Nanobody design against a fungal phosphoribosylanthranilate isomerase

The target was N-(5'-phosphoribosyl)anthranilate isomerase from Kickxellaceae.

Target sequence: MPNEKQCPSVVVKTCGVQTVEAAAAATEAGADVVGVIFAPSGRVIDVARAQEIARAIRVTQKGMGSNEMVEDHASDNSSEAPMLTSDLHERISRDSTTNEYFSKCYQHIFGQTRRRPLLAGVFQNQDVEYIISVARSVPLDLVQLHGSEPLDMARNIPVPVIKVFHVDDQFSLDSNSDMFQTFYHSIILLDTKVGGTDQQGGKGVSFDWSIARQVADKGVPFMMAGGLTAENVAQAVAVGQPWGVDVSSGIETNKTKDPTKIRAFVNNAKCG

Starting nanobody, numbered sequentially along the chain: EVQLVESGGGLVQAGGSLRLSCVASGIIVSSSRLAWYRQPPGNERDWVATIAGRATAYADSVKGRFTVSRDNAKNTLYLQMNSLEPEDTATYYCWDRFNQIWGQGTLVTVSS

Modelled complex:
């Protein structure tokens, strides 16, 4: 019989992290991904700060989301080098169906308990050479394309790509069929579309989570963002059936990352 | 090897009740996010209910009549179905999304 001690494998991303202290808090709480923003926003940081954050998450003991900690030997952090997009794709058959491709991406990227969260950099409609330079310099484990970037840009990015697809009440799978293209992005992220075409996510507004279930019903893994909080995330997971969740403003107090909210969010997303 | 096995289906009169079971092996139900789906004759699978941690969610057509629950000691997911209607006739499946595993299904027929 399997051991009942393990929480479900819901992936938790805490995004918009600007400080070493917030990154450490997210790591201790058990976040699987720490997100930092290089696109213009109130949460933007530069490469030097991202490098500080990258070092901080490597030396911080990661939690399990219920006050238990991942076993860690601080002197052995080098074994968690970023997975290259090319290596990921070599492990996946070109004949894979959509759900096989995305499921294998998810399994290879998130399928093992990690001693450290992955570090994702968020970009929006920026030059691909800049994105590549930042990804290598920090280094980043993941790149998130938050804007209207063409999917083939992902093929030039050396680490796996999260591609954001914006959801409003006009959303349909037919109008978003690009979401299911294989061997471009590795991770689908659904986020709230706010205030017209150029204002995207991070505004604390939720979309109808039953819309996300349309993707889930195809058997395709995805992450879900938009207006999530410690109070609503368990219901969001139950209704939308995502493989992961992404939060930014919902873990803040006075525009600052709040460790108590971070811990509550991670716990409620993973354990309920 | 991960397996999900549904049982408890059968023929029932409208207004009646059934409890479906989904016994899991190779995974821990308390640590999984499991869902019930159903496939009416000649139609596609429709979502029925999900349990994730302590949260539950239901399709509008079954709210107030169906209850999803689990028994961690038996590693089993349940669907209690009350006030059954002929439109509830379907093969019922449990599904583990993260492992991409469906059960083989259990048929429920509701006669008028």

All structures and mutation effects here were computed by a predictive model, and none was measured.

The first candidate changed the nanobody's glycine 26 to glutamine, arginine 33 to lysine and phenylalanine 98 to histidine. This was expected to hurt badly. Arg33 in CDR1 had rested against target Val10, and Phe98 in CDR3 against target Trp243, but now no reliable complex emerged. The more polar histidine may have been a poor partner for tryptophan.

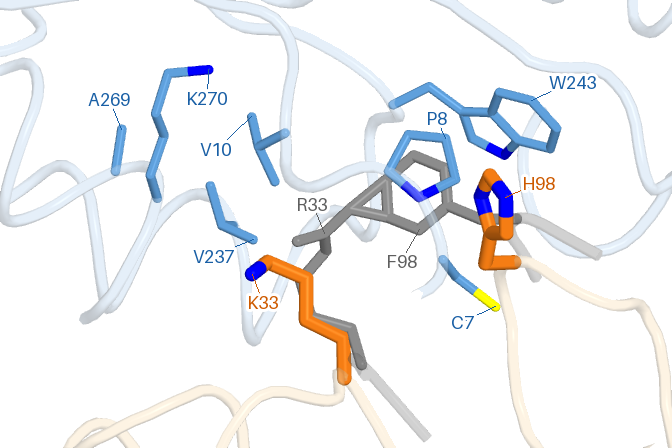
Arginine 33 to lysine and phenylalanine 98 to histidine near target Val10 and Trp243, with old side chains gray, new ones orange and target residues blue. Each close-up shows one of several predicted models, with close polar atoms joined by dashes; the text follows the consensus of the predictions, so the two can differ.

Next came serine 31 to phenylalanine, arginine 54 to histidine and arginine 97 to phenylalanine, which were also expected to hurt severely. Binder Arg97 had hydrogen-bonded to target Ala216 and Gln241 while lying against Trp243, and binder Arg54 had touched target Gly272. Phenylalanine's ring could not make those bonds, but with no dependable structure, the cause stayed open.

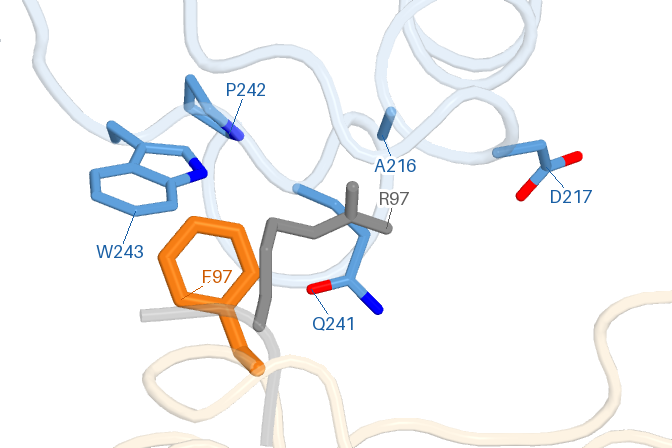
Arginine 97 to phenylalanine beside target Ala216, Gln241 and Trp243.

A large setback was predicted for alanine 57 to leucine with phenylalanine 98 to isoleucine. The model could no longer place the nanobody with confidence. Its small Ala57, in CDR2, had fitted against target Ala238 and Val239, so leucine may have crowded them. Isoleucine, though hydrophobic, also lacked a flat ring to offer target Trp243.

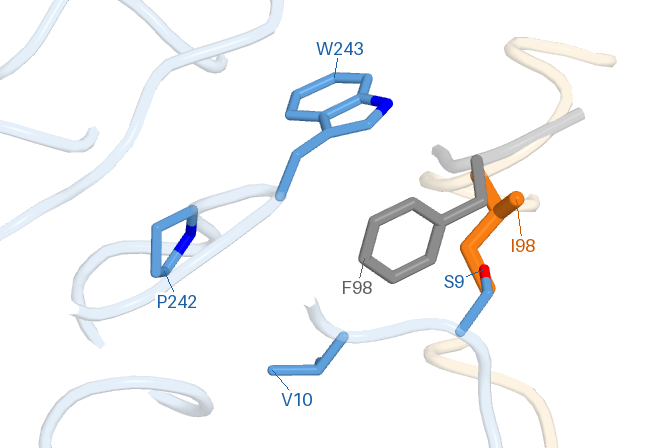
Phenylalanine 98 to isoleucine, overlaid on the earlier pose, near target Val10 and Trp243.

Serine 31 to lysine, glycine 53 to arginine and phenylalanine 98 to asparagine were together expected to hurt greatly. Again the docking became uncertain. Binder Ser31 and Gly53 had only grazed the target, so I would suspect the loss of the ring against target Trp243.

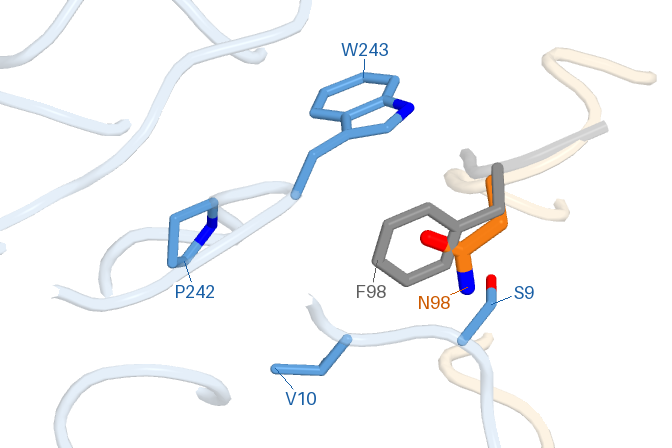
Phenylalanine 98 to asparagine, overlaid on the earlier pose, near target Pro242 and Trp243.

With glycine 26 to leucine, threonine 50 to alanine and arginine 97 to isoleucine, little difference was expected. Binder Leu26 made no lasting contact, Ala50 loosened the fit against target Ala238, and binder Trp95 left target Gly219. Ile97 gave up arginine's hydrogen bonds but still met target Trp243, suggesting that nonpolar contact there could suffice. The starting design remained the current lead.

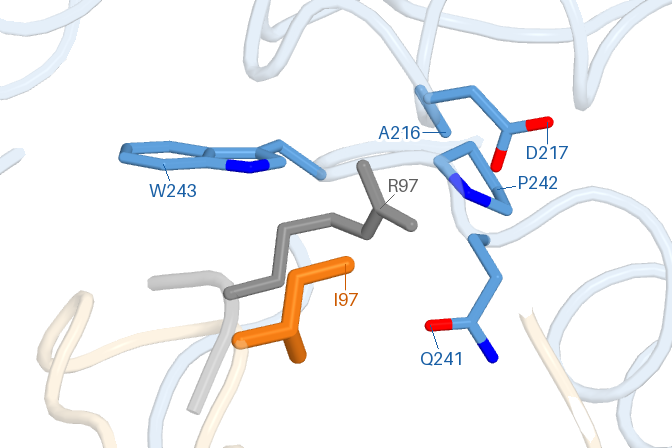
Arginine 97 to isoleucine among target Ala216, Gln241 and Trp243.

Changing arginine 97 to lysine and phenylalanine 98 to arginine was expected to do serious harm. No credible complex remained. Both binder residues had leaned on target Trp243, and a pair of flexible, charged chains probably covered its ring poorly.

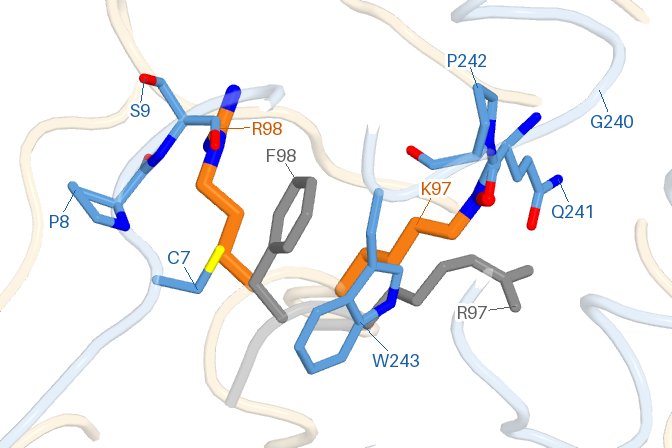
Arginine 97 to lysine and phenylalanine 98 to arginine near target Gln241 and Trp243.

The following candidate carried arginine 33 to tryptophan and arginine 97 to glutamine, and the forecast was that it would hurt a great deal. Its placement was unreliable. Tryptophan may have been too bulky beside target Val10, or glutamine too short and polar to replace arginine against target Trp243.

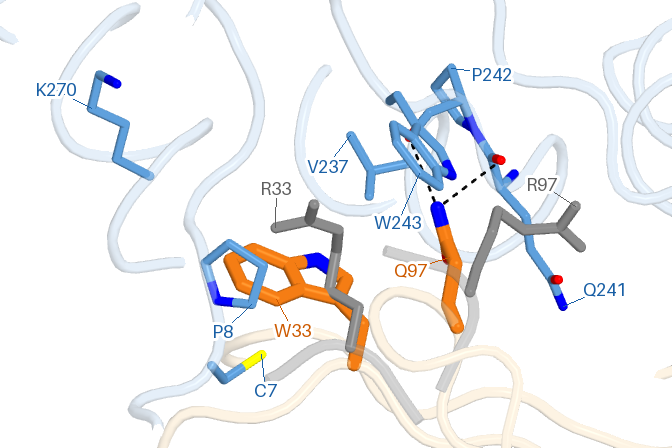
Arginine 97 to glutamine and arginine 33 to tryptophan near target Val237, Gln241 and Trp243.

Isoleucine 28 to valine, threonine 50 to isoleucine and alanine 55 to threonine were expected to hurt sharply. These binder positions had touched target Glu4, Ala238 and Ala234, respectively, and no convincing arrangement survived. Both CDR2 mutations added bulk against a target helix, which may have left too little room.

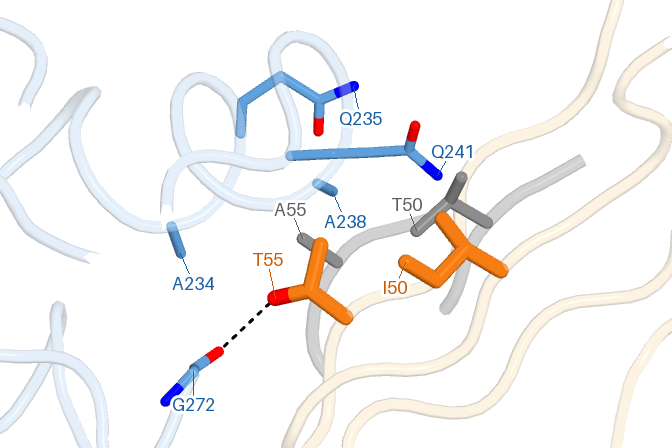
Alanine 55 to threonine and threonine 50 to isoleucine facing target Ala234 and Ala238.

Glycine 26 to serine with isoleucine 27 to valine was expected neither to help nor to hurt appreciably. Binder Ser26 brushed target Glu4, Lys5 and Gln6, Val27 made no stable contact, and Ala55 picked up target Gln235. This edge of CDR1 seemed to matter little, and neither mutation was kept.

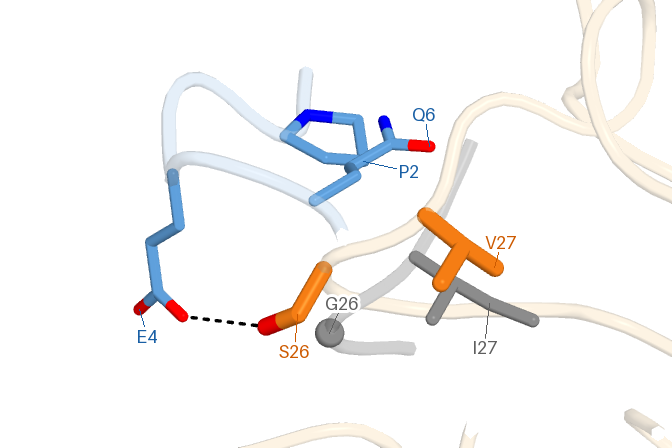
Glycine 26 to serine and isoleucine 27 to valine near target Glu4 and Gln6.

Then came serine 31 to arginine and alanine 52 to tyrosine, which were expected to help. Binder Ala52 had touched only target Ala238. Tyrosine spread across target Val10, Ala234, Val237, Ala238, Ala269 and Gly272, and hydrogen-bonded to the Ala269 backbone. Elsewhere, binder Thr50 bonded to target Gln241, and binder Arg97 traded a backbone bond with Gln241 for a salt bridge with target Asp217.

Since binder Arg31 hardly met the target, the likelier explanation was a ring covering nonpolar surface with its hydroxyl anchored, though tyrosine was not tested alone. This candidate became the current lead.

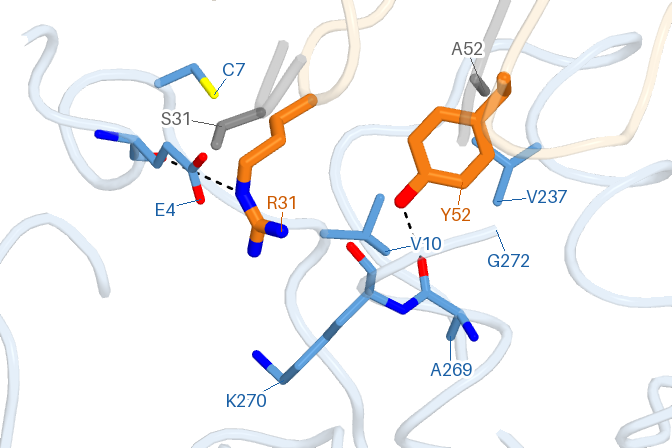
Alanine 52 to tyrosine and serine 31 to arginine near target Cys7, Val10, Val237 and Ala269.

On that background, arginine 31 to leucine, arginine 33 to glutamine and glycine 53 to arginine were expected to hurt. Binder Leu31 stayed marginal, while Gln33 kept arginine's bond to the target Pro242 backbone but lost Val10. Binder Arg53 gained bonds to the backbone of target Asn267, Asn268 and Lys270, yet the salt bridge to Asp217 disappeared. The added bonds apparently failed to offset the losses, and the current lead stood.

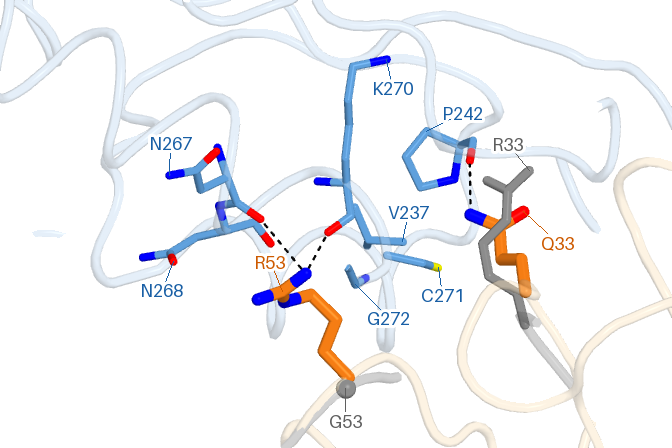
Arginine 33 to glutamine and glycine 53 to arginine near target Pro242, Asn268 and Lys270.

A gain was predicted for arginine 33 to methionine, threonine 56 to glutamine and glutamine 100 to histidine. Binder Met33 left target Val10 and Pro242 to lie against Gln241. Binder Gln56 lost the backbone hydrogen bond to target Gln235, and His100 rested on target Gly219 instead of bonding to it. Binder Arg97 exchanged its bonds with target Ala216 and Asp217 for the backbone of Val220 and Gln241.

Removing the charge at position 33 may have helped, although the mixed contacts did not clearly explain the gain. All three mutations entered the current lead.

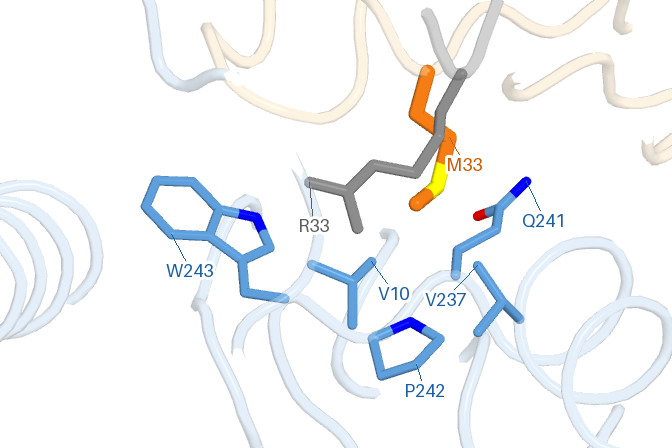
Arginine 33 to methionine among target Val10, Val237 and Gln241.

Methionine 33 to isoleucine, with glutamine 56 back to threonine, was expected to help further. Binder Ile33 now sat against target Val237, a natural partner for a branched hydrocarbon. Binder Thr56 restored the backbone hydrogen bond to target Gln235, and Tyr52 settled against target Gly272. Either mutation could have been responsible, and both were carried into the current lead.

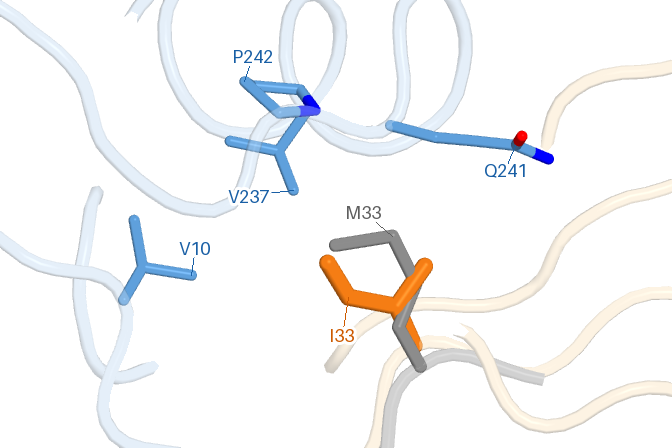
Methionine 33 to isoleucine near target Val237 and Gln241.

Serine 30 to methionine and arginine 97 to serine were expected to hurt heavily. The complex lost its well-defined arrangement. Binder Ser30 had made no persistent contact, so suspicion fell on position 97, where serine was probably too small to cover target Trp243 as arginine and isoleucine had.

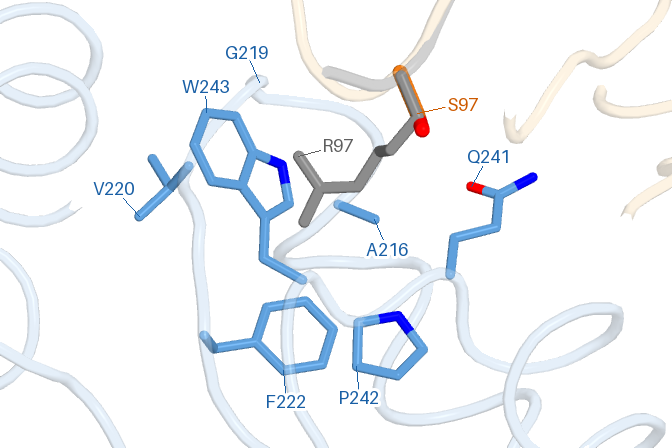
Arginine 97 to serine, overlaid on the earlier pose, near target Val220, Gln241 and Trp243.

For tyrosine 52 to aspartate with phenylalanine 98 to methionine, a steep decline was predicted. No trustworthy docking was found. Both binder rings had touched target Val10, with Tyr52 also on Val237 and Phe98 on Trp243. Aspartate would have brought charge to a nonpolar patch, and methionine lacked phenylalanine's flat face.

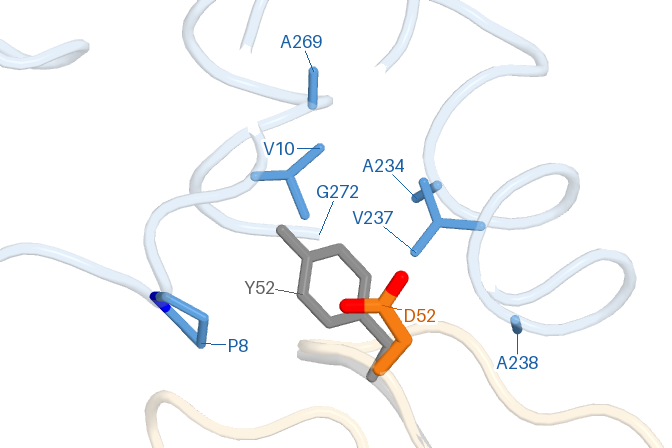
Tyrosine 52 to aspartate, overlaid on the earlier pose, near target Val10, Val237 and Ala269.

The best design overall therefore differed from the start by serine 31 to arginine, arginine 33 to isoleucine, alanine 52 to tyrosine and glutamine 100 to histidine. Its predicted binding was far better, and its interface was modelled with confidence.

Final sequence: EVQLVESGGGLVQAGGSLRLSCVASGIIVSRSILAWYRQPPGNERDWVATIYGRATAYADSVKGRFTVSRDNAKNTLYLQMNSLEPEDTATYYCWDRFNHIWGQGTLVTVSS

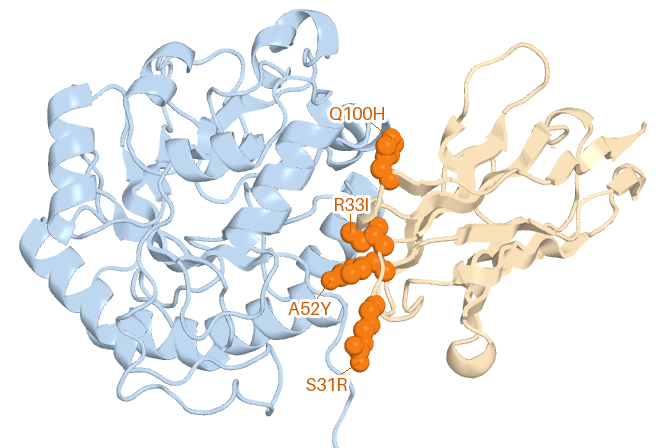
The final complex, with the target pale blue, the nanobody pale orange and side chains that differ from the start as orange spheres.

So what did this target want? The predictions favored covering its nonpolar surface around Val10, Val237 and Trp243. On the binder, that meant tyrosine at 52, with its hydroxyl within reach of the target backbone at Ala269 and Lys270, hydrophobic isoleucine at 33, and phenylalanine at 98. Every candidate that replaced Phe98 fared much worse, though each carried other mutations too. Position 97 suited arginine, which combined contact with target Trp243 and backbone hydrogen bonds, while isoleucine was tolerated in one combination.

Around that core, the predictions favored keeping the binder's small Thr50, Ala55, Thr56 and Ala57 against the target helix from Ala234 to Val239. Framework Tyr37 stayed bonded to target Asp217 and Gln241, and Trp47 stayed against target Arg213. They argued against extra bulk at binder positions 50, 55 and 57, negative charge at 52, a small polar residue at 97, and counting on added hydrogen bonds at the rim to make up for contacts lost at the center.